Changing a nanobody one round at a time against a plant lipid transfer protein domain

The target is a bifunctional inhibitor/plant lipid transfer protein/seed storage helical domain-containing protein from Digitaria exilis.

Target sequence: MMTTRGFLQVLVFGLVFTMFTIDQTWGEPDCYREKALVREHCMESITRKGDYVRPSEACCHMVDQSDMTCICRNITLEDEKEISVAKFLWVAINCEKPVESGTECGSKYLYDAFL

Starting design, a nanobody numbered straight along its chain: QVQLVESGGGLVQAGGSLRLSCAVSGRPFIFLEIGWFRQAPGKEREFVAGIRVIFGKTYVADSAKGRFTISRDNAKNSVYLQMDSLKPEDTALYYCAAGKLTYPDSPFKPEDFDYWGQGTQVTVSS

Structure prediction before any mutation:
């Protein structure tokens, strides 16, 4: 017969283990808010239309607060109708927060194309 | 704030060599585009050679190809211009300049560079 102490210990270990498992699952990159903010403040510099414009201070502030690798993984083909992946990666460099070399970003690897 | 200090200029005979140095401070060197420009008396400032430091990608003006080589030393935050087979026409004030990266196919133009050194004089005698 399981004692009240044994039952509580099993529940506590189960809850702690579940919390760690949930945190790992919920800890998967959720950068949709960061993507929206970077898009909003950096659009002039990442738009497919027109010449490249170097990023503003406001743009680089958002980039600094963001997981740019996570954003790269979440660029869709629909996004690429309006956003240049090449310009996005160039903006990351110019904000001093480059995406790691060899990272898949949108539909291709920009660093490989420029090297 | 980026600071650039040129050195290595001087007087040299035609056919000789000089190595210019540009020490860079104030911002992370790796994220900069660095260019060498020169200006002879009565002429406009012209591009000589440039490097996108993060990629180690170099560019050399047609007038200098085969004679000048640009390189970097990331440990010293420095860019070098090795000038070989010097001609009297190479006599000029040589400037090191720095800025954020332009787009990959853009030519190196003086207006794209935000920071400039004071220059180092190169004089090539006959």
């Amino acid at each position: 017969m399981m004692t009240t102490r044994g039952f509580l210990q099993v529940l506590v270990f189960g809850l702690v283990f579940t919390m760690f498992t949930i945190d790992q699952t919920w800890g998967e990159p959720d950068c949709y808010r960061e993507k929206a903010l970077v898009r909003e403040h950096c659009m002039e510099s990442i738009t497919r239309k027109g010449d490249y414009v170097r990023p503003s201070e406001a743009c680089c502030h958002m980039v600094d607060q963001s997981d740019m690798t996570c954003i790269c993984r979440n660029i869709t083909l629909e996004d690429e109708k309006e956003i240049s992946v090449a310009k996005f990666l160039w903006v990351a460099i110019n904000c001093e927060k480059p995406v790691e070399s060899g990272t898949e970003c949108g539909s291709k690897y920009l660093y490989d194309a420029f090297l | 704030q980026v600071q650039l200090v040129e050195s290595g200029g001087g007087l040299v005979q035609a056919g000789g060599s000089l190595r210019l140095s540009c020490a860079v401070s104030g911002r992370p060197f790796i994220f900069l585009e660095i260019g060498w420009f020169r200006q002879a008396p009565g002429k406009e400032r012209e591009f000589v050679a440039g490097i996108r430091v993060i990629f180690g990608k170099t560019y050399v003006a047609d007038s200098a190809k085969g004679r000048f080589t640009i390189s970097r030393d990331n440990a010293k935050n420095s860019v070098y211009l090795q000038m070989d087979s010097l001609k009297p026409e190479d006599t000029a004030l040589y400037y090191c300049a720095a800025g954020k990266l332009t787009y990959p196919d853009s030519p190196f133009k003086p207006e794209d560079f935000d920071y400039w050194g004071q220059g180092t004089q190169v004089t090539v005698s006959s």

Every structure and every binding effect described here is computed; none has been measured.

Q: Round 1 makes the mutation Tyr103Lys in CDR3. In the starting design, Tyr103 lies against the target's Tyr52, Ala86, Lys87 and Trp90. What happens to binding in the Tyr103Lys variant?

A: It likely goes down. Lys103 only grazes the target's Trp90, and the other three contacts are gone. A probable reason is that a flexible, charged chain cannot replace the broad aromatic face of Tyr. The starting sequence remains the working design.

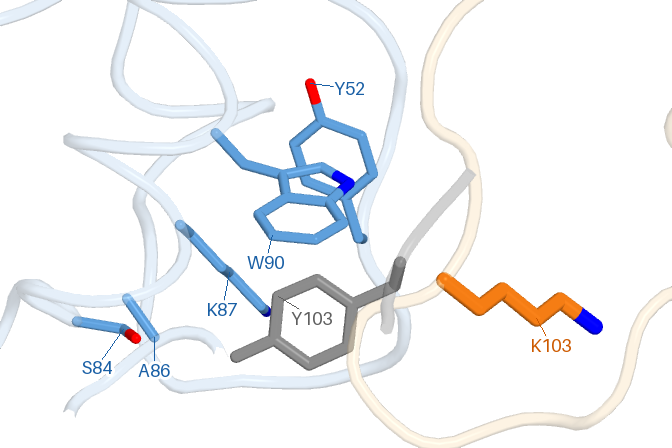
Tyr103Lys with target residues Tyr52, Ala86, Lys87 and Trp90; the old side chain is gray, the new one orange and the target blue. These views use one predicted model apiece and draw its polar contacts as dashes; the discussion ignores those that don't recur across predictions.

Q: Round 2 makes the mutation Leu101Asn in CDR3. Leu101 rests on the target's Trp90, and its backbone hydrogen-bonds to the target's Asn94. Is binding impaired by Leu101Asn?

A: No, it's preserved, by prediction. Asn101 keeps both contacts and adds a side-chain hydrogen bond to Asn94. Elsewhere, the binder's Asp112 gains a salt bridge with the target's Arg54, while Tyr103 loses Ala86 and Lys87. Perhaps the gains and losses cancel. With no improvement, the working design keeps Leu101.

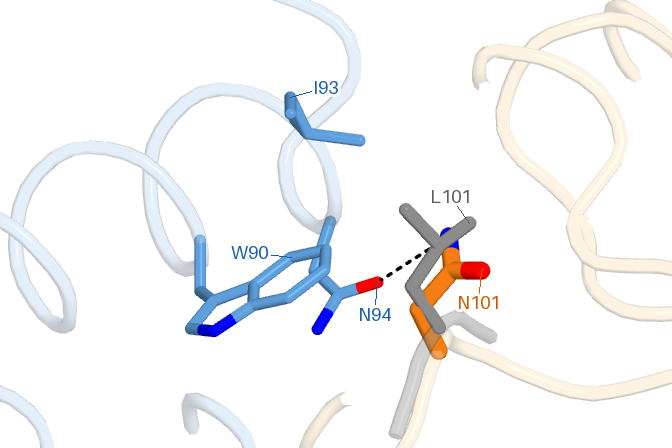
Leu101Asn with target residues Trp90, Ile93 and Asn94.

Q: Round 3 joins two CDR2 mutations, Arg52Leu + Ile54Tyr. Arg52 lightly touches the target's Trp90, and Ile54 lightly touches its Ile93. Answer with up, down, or flat: how does the Arg52Leu + Ile54Tyr variant affect binding?

A: Down, according to the model. Yet Tyr54 now sits firmly against the target's Ile93 and Pro98, and the neighboring Phe55 reaches Phe114. The losses are in CDR3: Lys100 no longer packs against Asn94, and Thr102 trades its backbone hydrogen bond to Trp90 for a side-chain one to Arg54. The new CDR2 contacts may come at the expense of CDR3, though the pair can't be separated. The working design is unchanged.

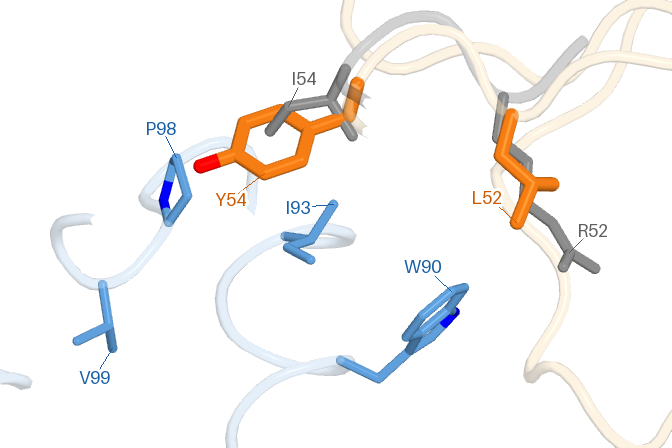
Arg52Leu + Ile54Tyr with target residues Trp90, Ile93, Pro98 and Val99.

Q: Round 4 joins Phe31Trp in CDR1 with Phe55Leu in CDR2. Phe31 covers the target's Glu96 and Pro98; Phe55 covers Trp90, Ile93 and Leu115. Is this binder improved by Phe31Trp + Phe55Leu?

A: It appears not; predicted binding worsens greatly. The model no longer places the binder with confidence, so there are no new contacts to read. One aromatic side chain grows and the other is lost, and either change could be responsible. Both Phe residues stay in the working design.

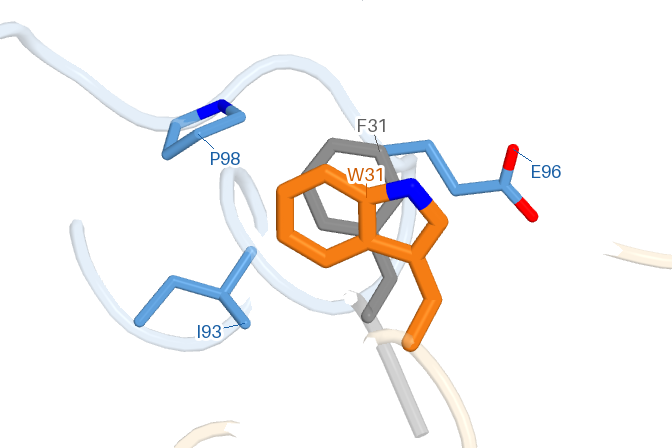
Phe31Trp with target residues Ile93, Glu96 and Pro98.

Q: Round 5 returns to position 103 with Tyr103Trp. As before, Tyr103 lies against the target's Tyr52, Ala86, Lys87 and Trp90. Would ordering Tyr103Trp give me a better binder than I have now?

A: Yes, a better binder, if the prediction holds. Trp103 touches the same four target residues, and Asp112 gains a salt bridge with the target's Arg54. The larger aromatic surface of Trp probably fills this site more fully. Tyr103Trp is carried forward, so the working design now has Trp103.

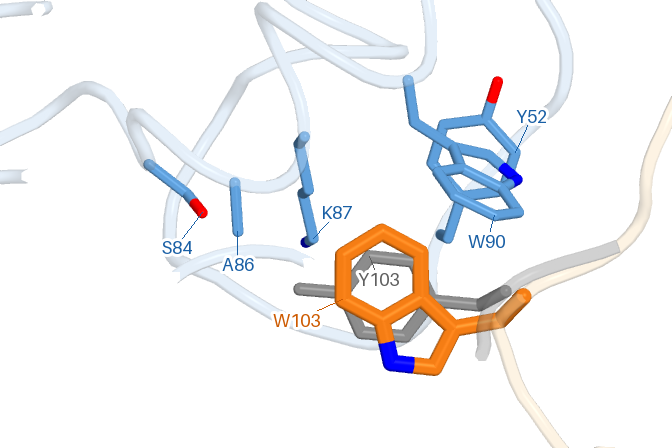
Tyr103Trp with target residues Tyr52, Ala86, Lys87 and Trp90.

Q: Round 6 joins Leu101Val + Trp103Phe. In the working design, Leu101 packs against the target's Trp90, Ile93 and Asn94 and keeps its backbone hydrogen bond to Asn94; Trp103 covers Tyr52, Ala86, Lys87 and Trp90. What happens to binding in the Leu101Val + Trp103Phe variant?

A: It likely goes down, and by a lot. Phe103 still reaches all four of its residues, and Val101 loses only its packing on Asn94. Nearby, Lys100 loses its side-chain hydrogen bond to the Asn94 backbone, and Asp112 loses its salt bridge with Arg54. Both new side chains are smaller, which may loosen the loop, but their shares can't be told apart. The working design keeps Leu101 and Trp103.

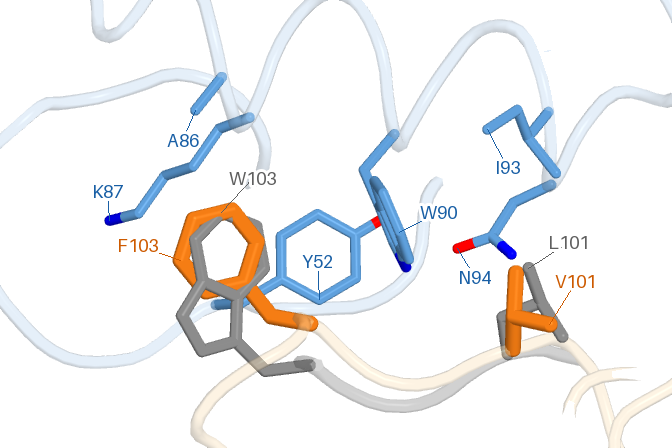
Leu101Val + Trp103Phe with target residues Tyr52, Ala86, Lys87, Trp90, Ile93 and Asn94.

Q: Round 7 changes the same two positions, this time as Leu101Phe + Trp103Leu. The old contacts are those just described: Leu101 on Trp90, Ile93 and Asn94, and Trp103 on Tyr52, Ala86, Lys87 and Trp90. Is binding impaired by Leu101Phe + Trp103Leu?

A: Yes, impaired, and the predicted drop is large. No reliable pose emerges, so the fate of each contact is unknown. The pair moves the aromatic ring from 103 to 101, and the loss of aromatic surface at 103 may matter, though this round can't prove it. The working design stands.

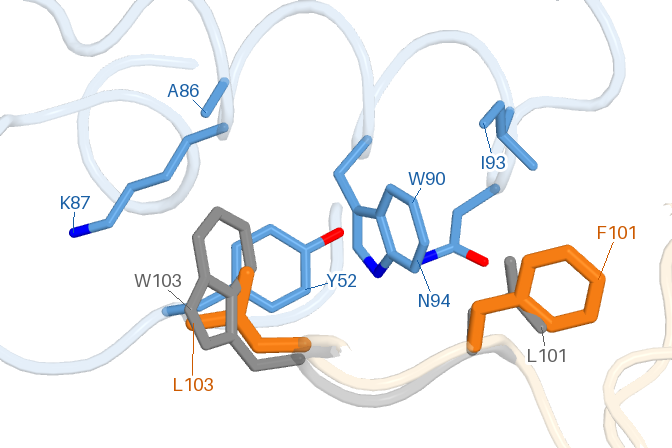
Leu101Phe + Trp103Leu with target residues Tyr52, Ala86, Lys87, Trp90, Ile93 and Asn94.

Q: Round 8 joins Arg27Tyr in CDR1 with Leu101Ser in CDR3. Arg27 forms a salt bridge with the target's Glu96; Leu101 has the packing and backbone hydrogen bond already described. Answer with up, down, or flat: how does the Arg27Tyr + Leu101Ser variant affect binding?

A: Down, with a large predicted loss. The modelled placement is too uncertain to show contacts. Tyr lacks the positive charge that pairs with Glu96, and Ser offers little greasy surface; either loss, or both, could be to blame. Arg27 and Leu101 stay.

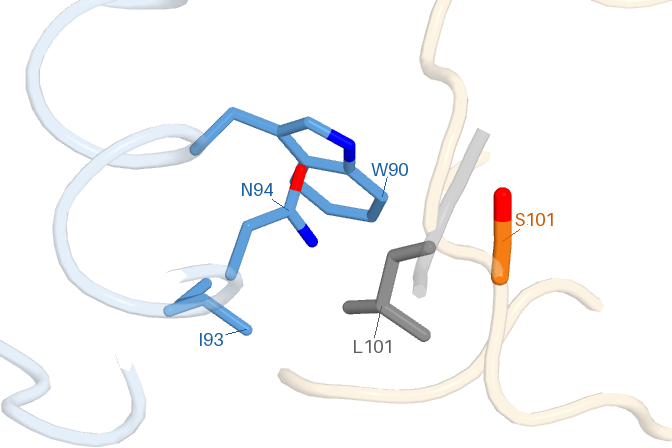
Leu101Ser with target residues Trp90, Ile93 and Asn94.

Q: Round 9 makes the mutation Pro104Phe in CDR3. Pro104 sits against the target's Trp90. Is this binder improved by Pro104Phe?

A: It appears not; predicted binding worsens greatly. Phe104 still meets Trp90, but the whole pose shifts. Lys100 comes away from Asn94, and Asp112 loses both its backbone hydrogen bond and its salt bridge to Arg54. The bulkier side chain probably displaces the loop. The working design keeps Pro104.

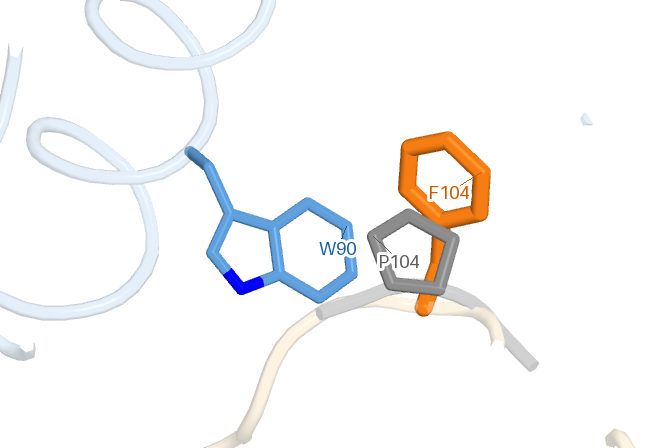
Pro104Phe with target residue Trp90.

Q: Round 10 joins two CDR2 mutations, Ile54Leu + Phe55Met. In the working design, Ile54 packs on the target's Ile93, and Phe55 on Trp90 and Ile93. Would ordering Ile54Leu + Phe55Met give me a better binder than I have now?

A: Yes, a better binder, by prediction. Leu54 keeps Ile93, while Met55 keeps Trp90 and exchanges Ile93 for Leu115. Both replacements stay hydrophobic, which suits these neighbors, but the contacts alone don't explain the gain or say which mutation brings it. Both are carried forward, joining Trp103 in the working design.

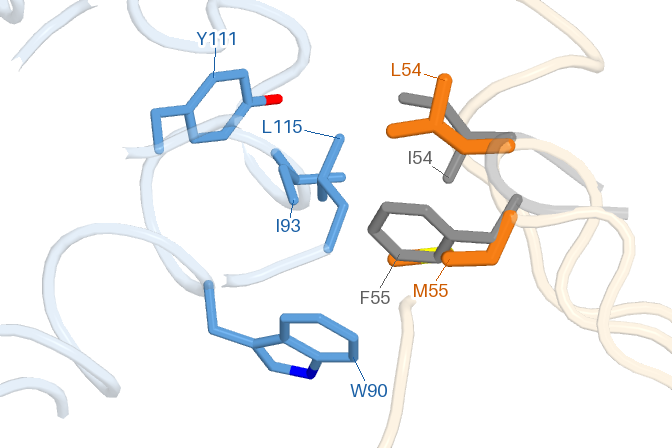
Ile54Leu + Phe55Met with target residues Trp90, Ile93, Tyr111 and Leu115.

Q: Round 11 makes the mutation Arg27Ser in CDR1. Arg27 holds a salt bridge with the target's Glu96. What happens to binding in the Arg27Ser variant?

A: It likely goes down, by a large margin. Ser27 scarcely meets Glu96. In CDR3, Leu101 loses its packing on Ile93 and Asn94, and Asp112 loses its salt bridge with Arg54. The simplest inference is that a short, neutral side chain cannot replace the charge pairing with Glu96. Arg27 stays in the working design.

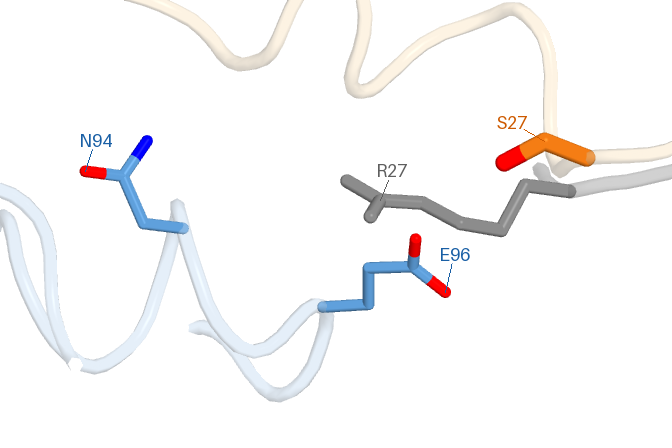
Arg27Ser with target residues Asn94 and Glu96.

Q: Round 12 makes the mutation Lys100Thr in CDR3. Lys100 packs on the target's Asn94, and its backbone hydrogen-bonds to Arg54. Is binding impaired by Lys100Thr?

A: Yes, impaired, with a large predicted loss. Thr100 keeps the backbone bond and adds a side-chain hydrogen bond to Arg54, but its packing on Asn94 is gone. The pose shifts, and Leu101 also loses Ile93 and Asn94. Thr is probably too short to cover what Lys covers. Lys100 stays.

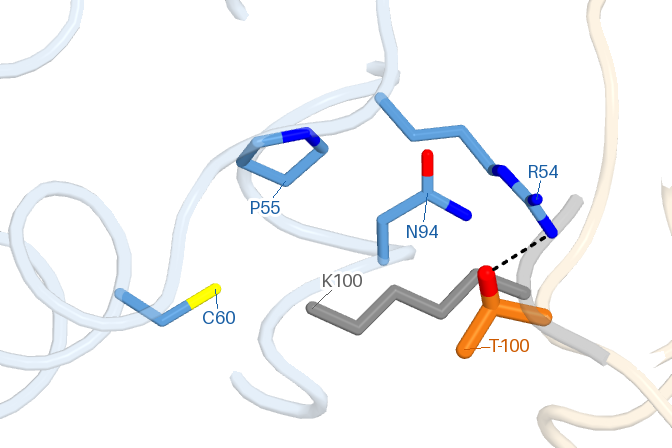
Lys100Thr with target residues Arg54, Pro55, Cys60 and Asn94.

Q: Round 13 tries Lys100Asp at the same position, where Lys100 has the same contacts with Asn94 and Arg54. Answer with up, down, or flat: how does the Lys100Asp variant affect binding?

A: Down, and steeply, in the model. There is no dependable pose from which to read new contacts. A negative charge near the target's Arg54 might look attractive, so simple charge matching doesn't explain this result. The working design keeps Lys100.

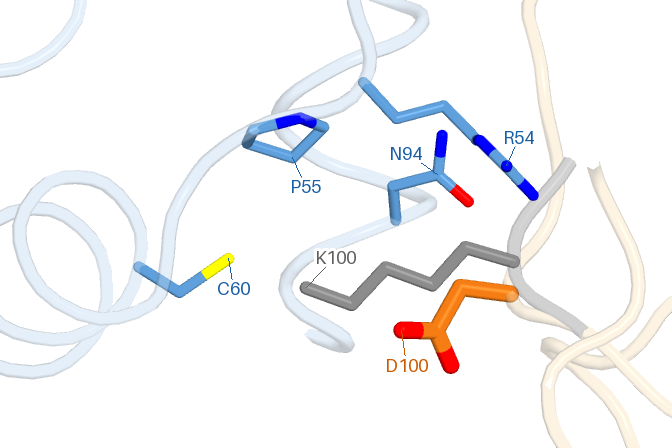
Lys100Asp, laid onto the earlier design's pose, with target residues Arg54, Pro55, Cys60 and Asn94.

Q: Round 14 joins Lys100Leu + Thr102Val in CDR3. Lys100 has the contacts already given; Thr102 packs on the target's Arg54, and its backbone hydrogen-bonds to Trp90. Is this binder improved by Lys100Leu + Thr102Val?

A: It appears not; predicted binding worsens greatly. The binder's position becomes uncertain, and its contacts with it. Both mutations remove polar groups, which may suit this polar edge poorly, but their effects can't be separated. The working design is unchanged.

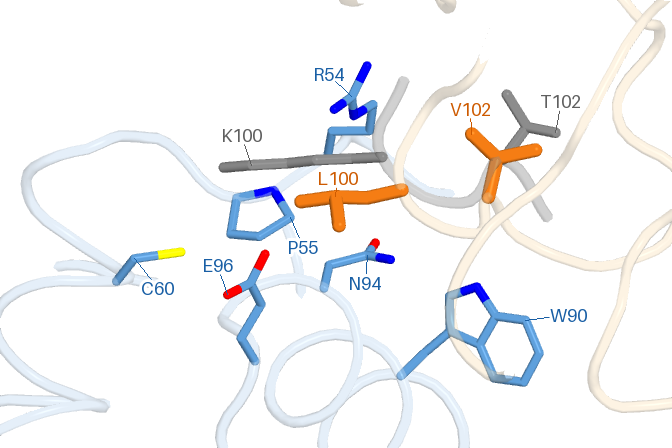
Lys100Leu + Thr102Val with target residues Arg54, Pro55, Cys60, Trp90, Asn94 and Glu96.

Q: Round 15 joins Pro28Tyr in CDR1 with Arg52Lys in CDR2. Pro28 packs on the target's Glu96, while Arg52 makes only slight contact with Trp90. Would ordering Pro28Tyr + Arg52Lys give me a better binder than I have now?

A: No, a worse binder, and by a wide predicted margin. Again the model commits to no clear pose. Lys preserves the positive charge at 52, while Tyr is much larger than Pro at 28, so the change at 28 may be the more disruptive; that remains a guess. Pro28 and Arg52 stay.

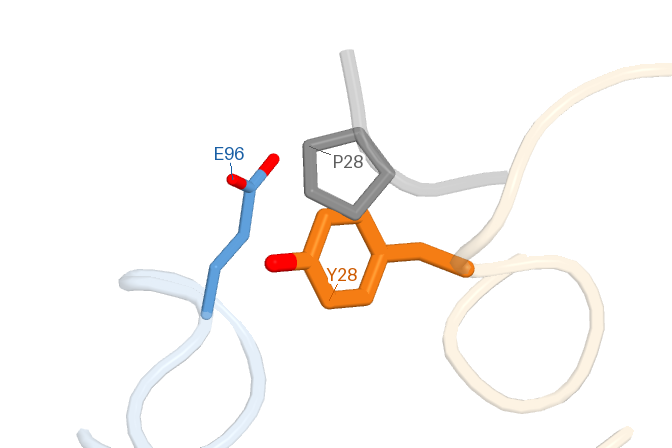
Pro28Tyr with target residue Glu96.

Q: Round 16 makes the mutation Lys100Asn. Lys100 still packs on the target's Asn94, with its backbone hydrogen-bonded to Arg54. What happens to binding in the Lys100Asn variant?

A: It likely goes down, and far down. The pose is unreliable, so no replacement contacts can be named. Asn is polar but shorter and uncharged, which suggests that polarity alone is not enough here. The working design keeps Lys100.

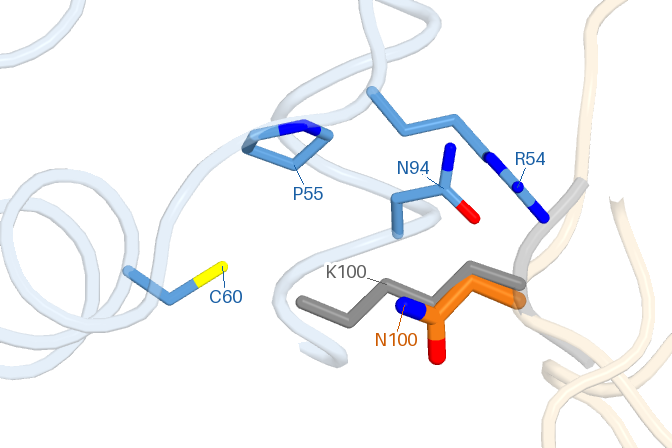
Lys100Asn, laid onto the earlier design's pose, with target residues Arg54, Pro55, Cys60 and Asn94.

The best design overall is therefore the one from round 10, which carries Tyr103Trp + Ile54Leu + Phe55Met and is predicted to bind far better than the start.

Final design: QVQLVESGGGLVQAGGSLRLSCAVSGRPFIFLEIGWFRQAPGKEREFVAGIRVLMGKTYVADSAKGRFTISRDNAKNSVYLQMDSLKPEDTALYYCAAGKLTWPDSPFKPEDFDYWGQGTQVTVSS

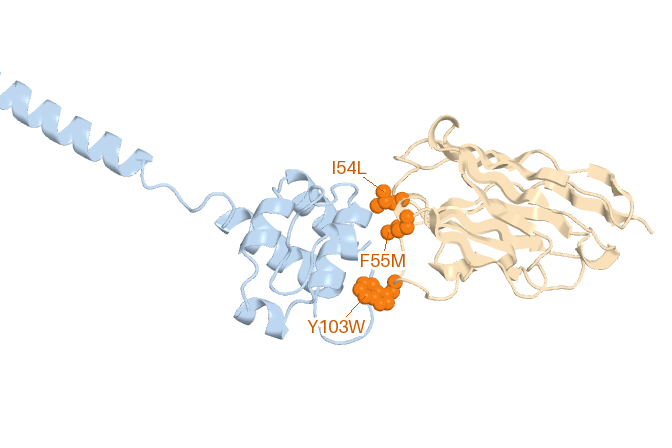
The whole final complex, with the target pale blue, the binder pale orange and the side chains that differ from the start shown as orange spheres.

Q: What does this target want from a binder?

A: The predictions favor a large aromatic side chain at 103, set against the target's Tyr52, Ala86, Lys87 and Trp90. Trp does better than Tyr, and Lys does worse; Phe and Leu fail only alongside changes at 101, so their own effects are unsettled. At 27, they favor Arg, whose positive charge pairs with Glu96. At 100, they favor Lys: Thr, Asp and Asn each cost a great deal alone, and Leu fails together with Thr102Val. Pro104 is best left alone, since Phe there disturbs the loop.

At 54 and 55, Leu and Met together suit the greasy patch around Ile93, Trp90 and Leu115, with the credit shared. Position 101 is less clear: Asn matches Leu in the starting design, while Val, Phe and Ser appear only in losing pairs. Phe31 and Pro28 are safest kept, though neither is tested alone. Above all, avoid losing the charge at 27 or replacing Lys100, and don't judge a mutation by its own contacts alone: several losing variants keep them while neighboring contacts disappear.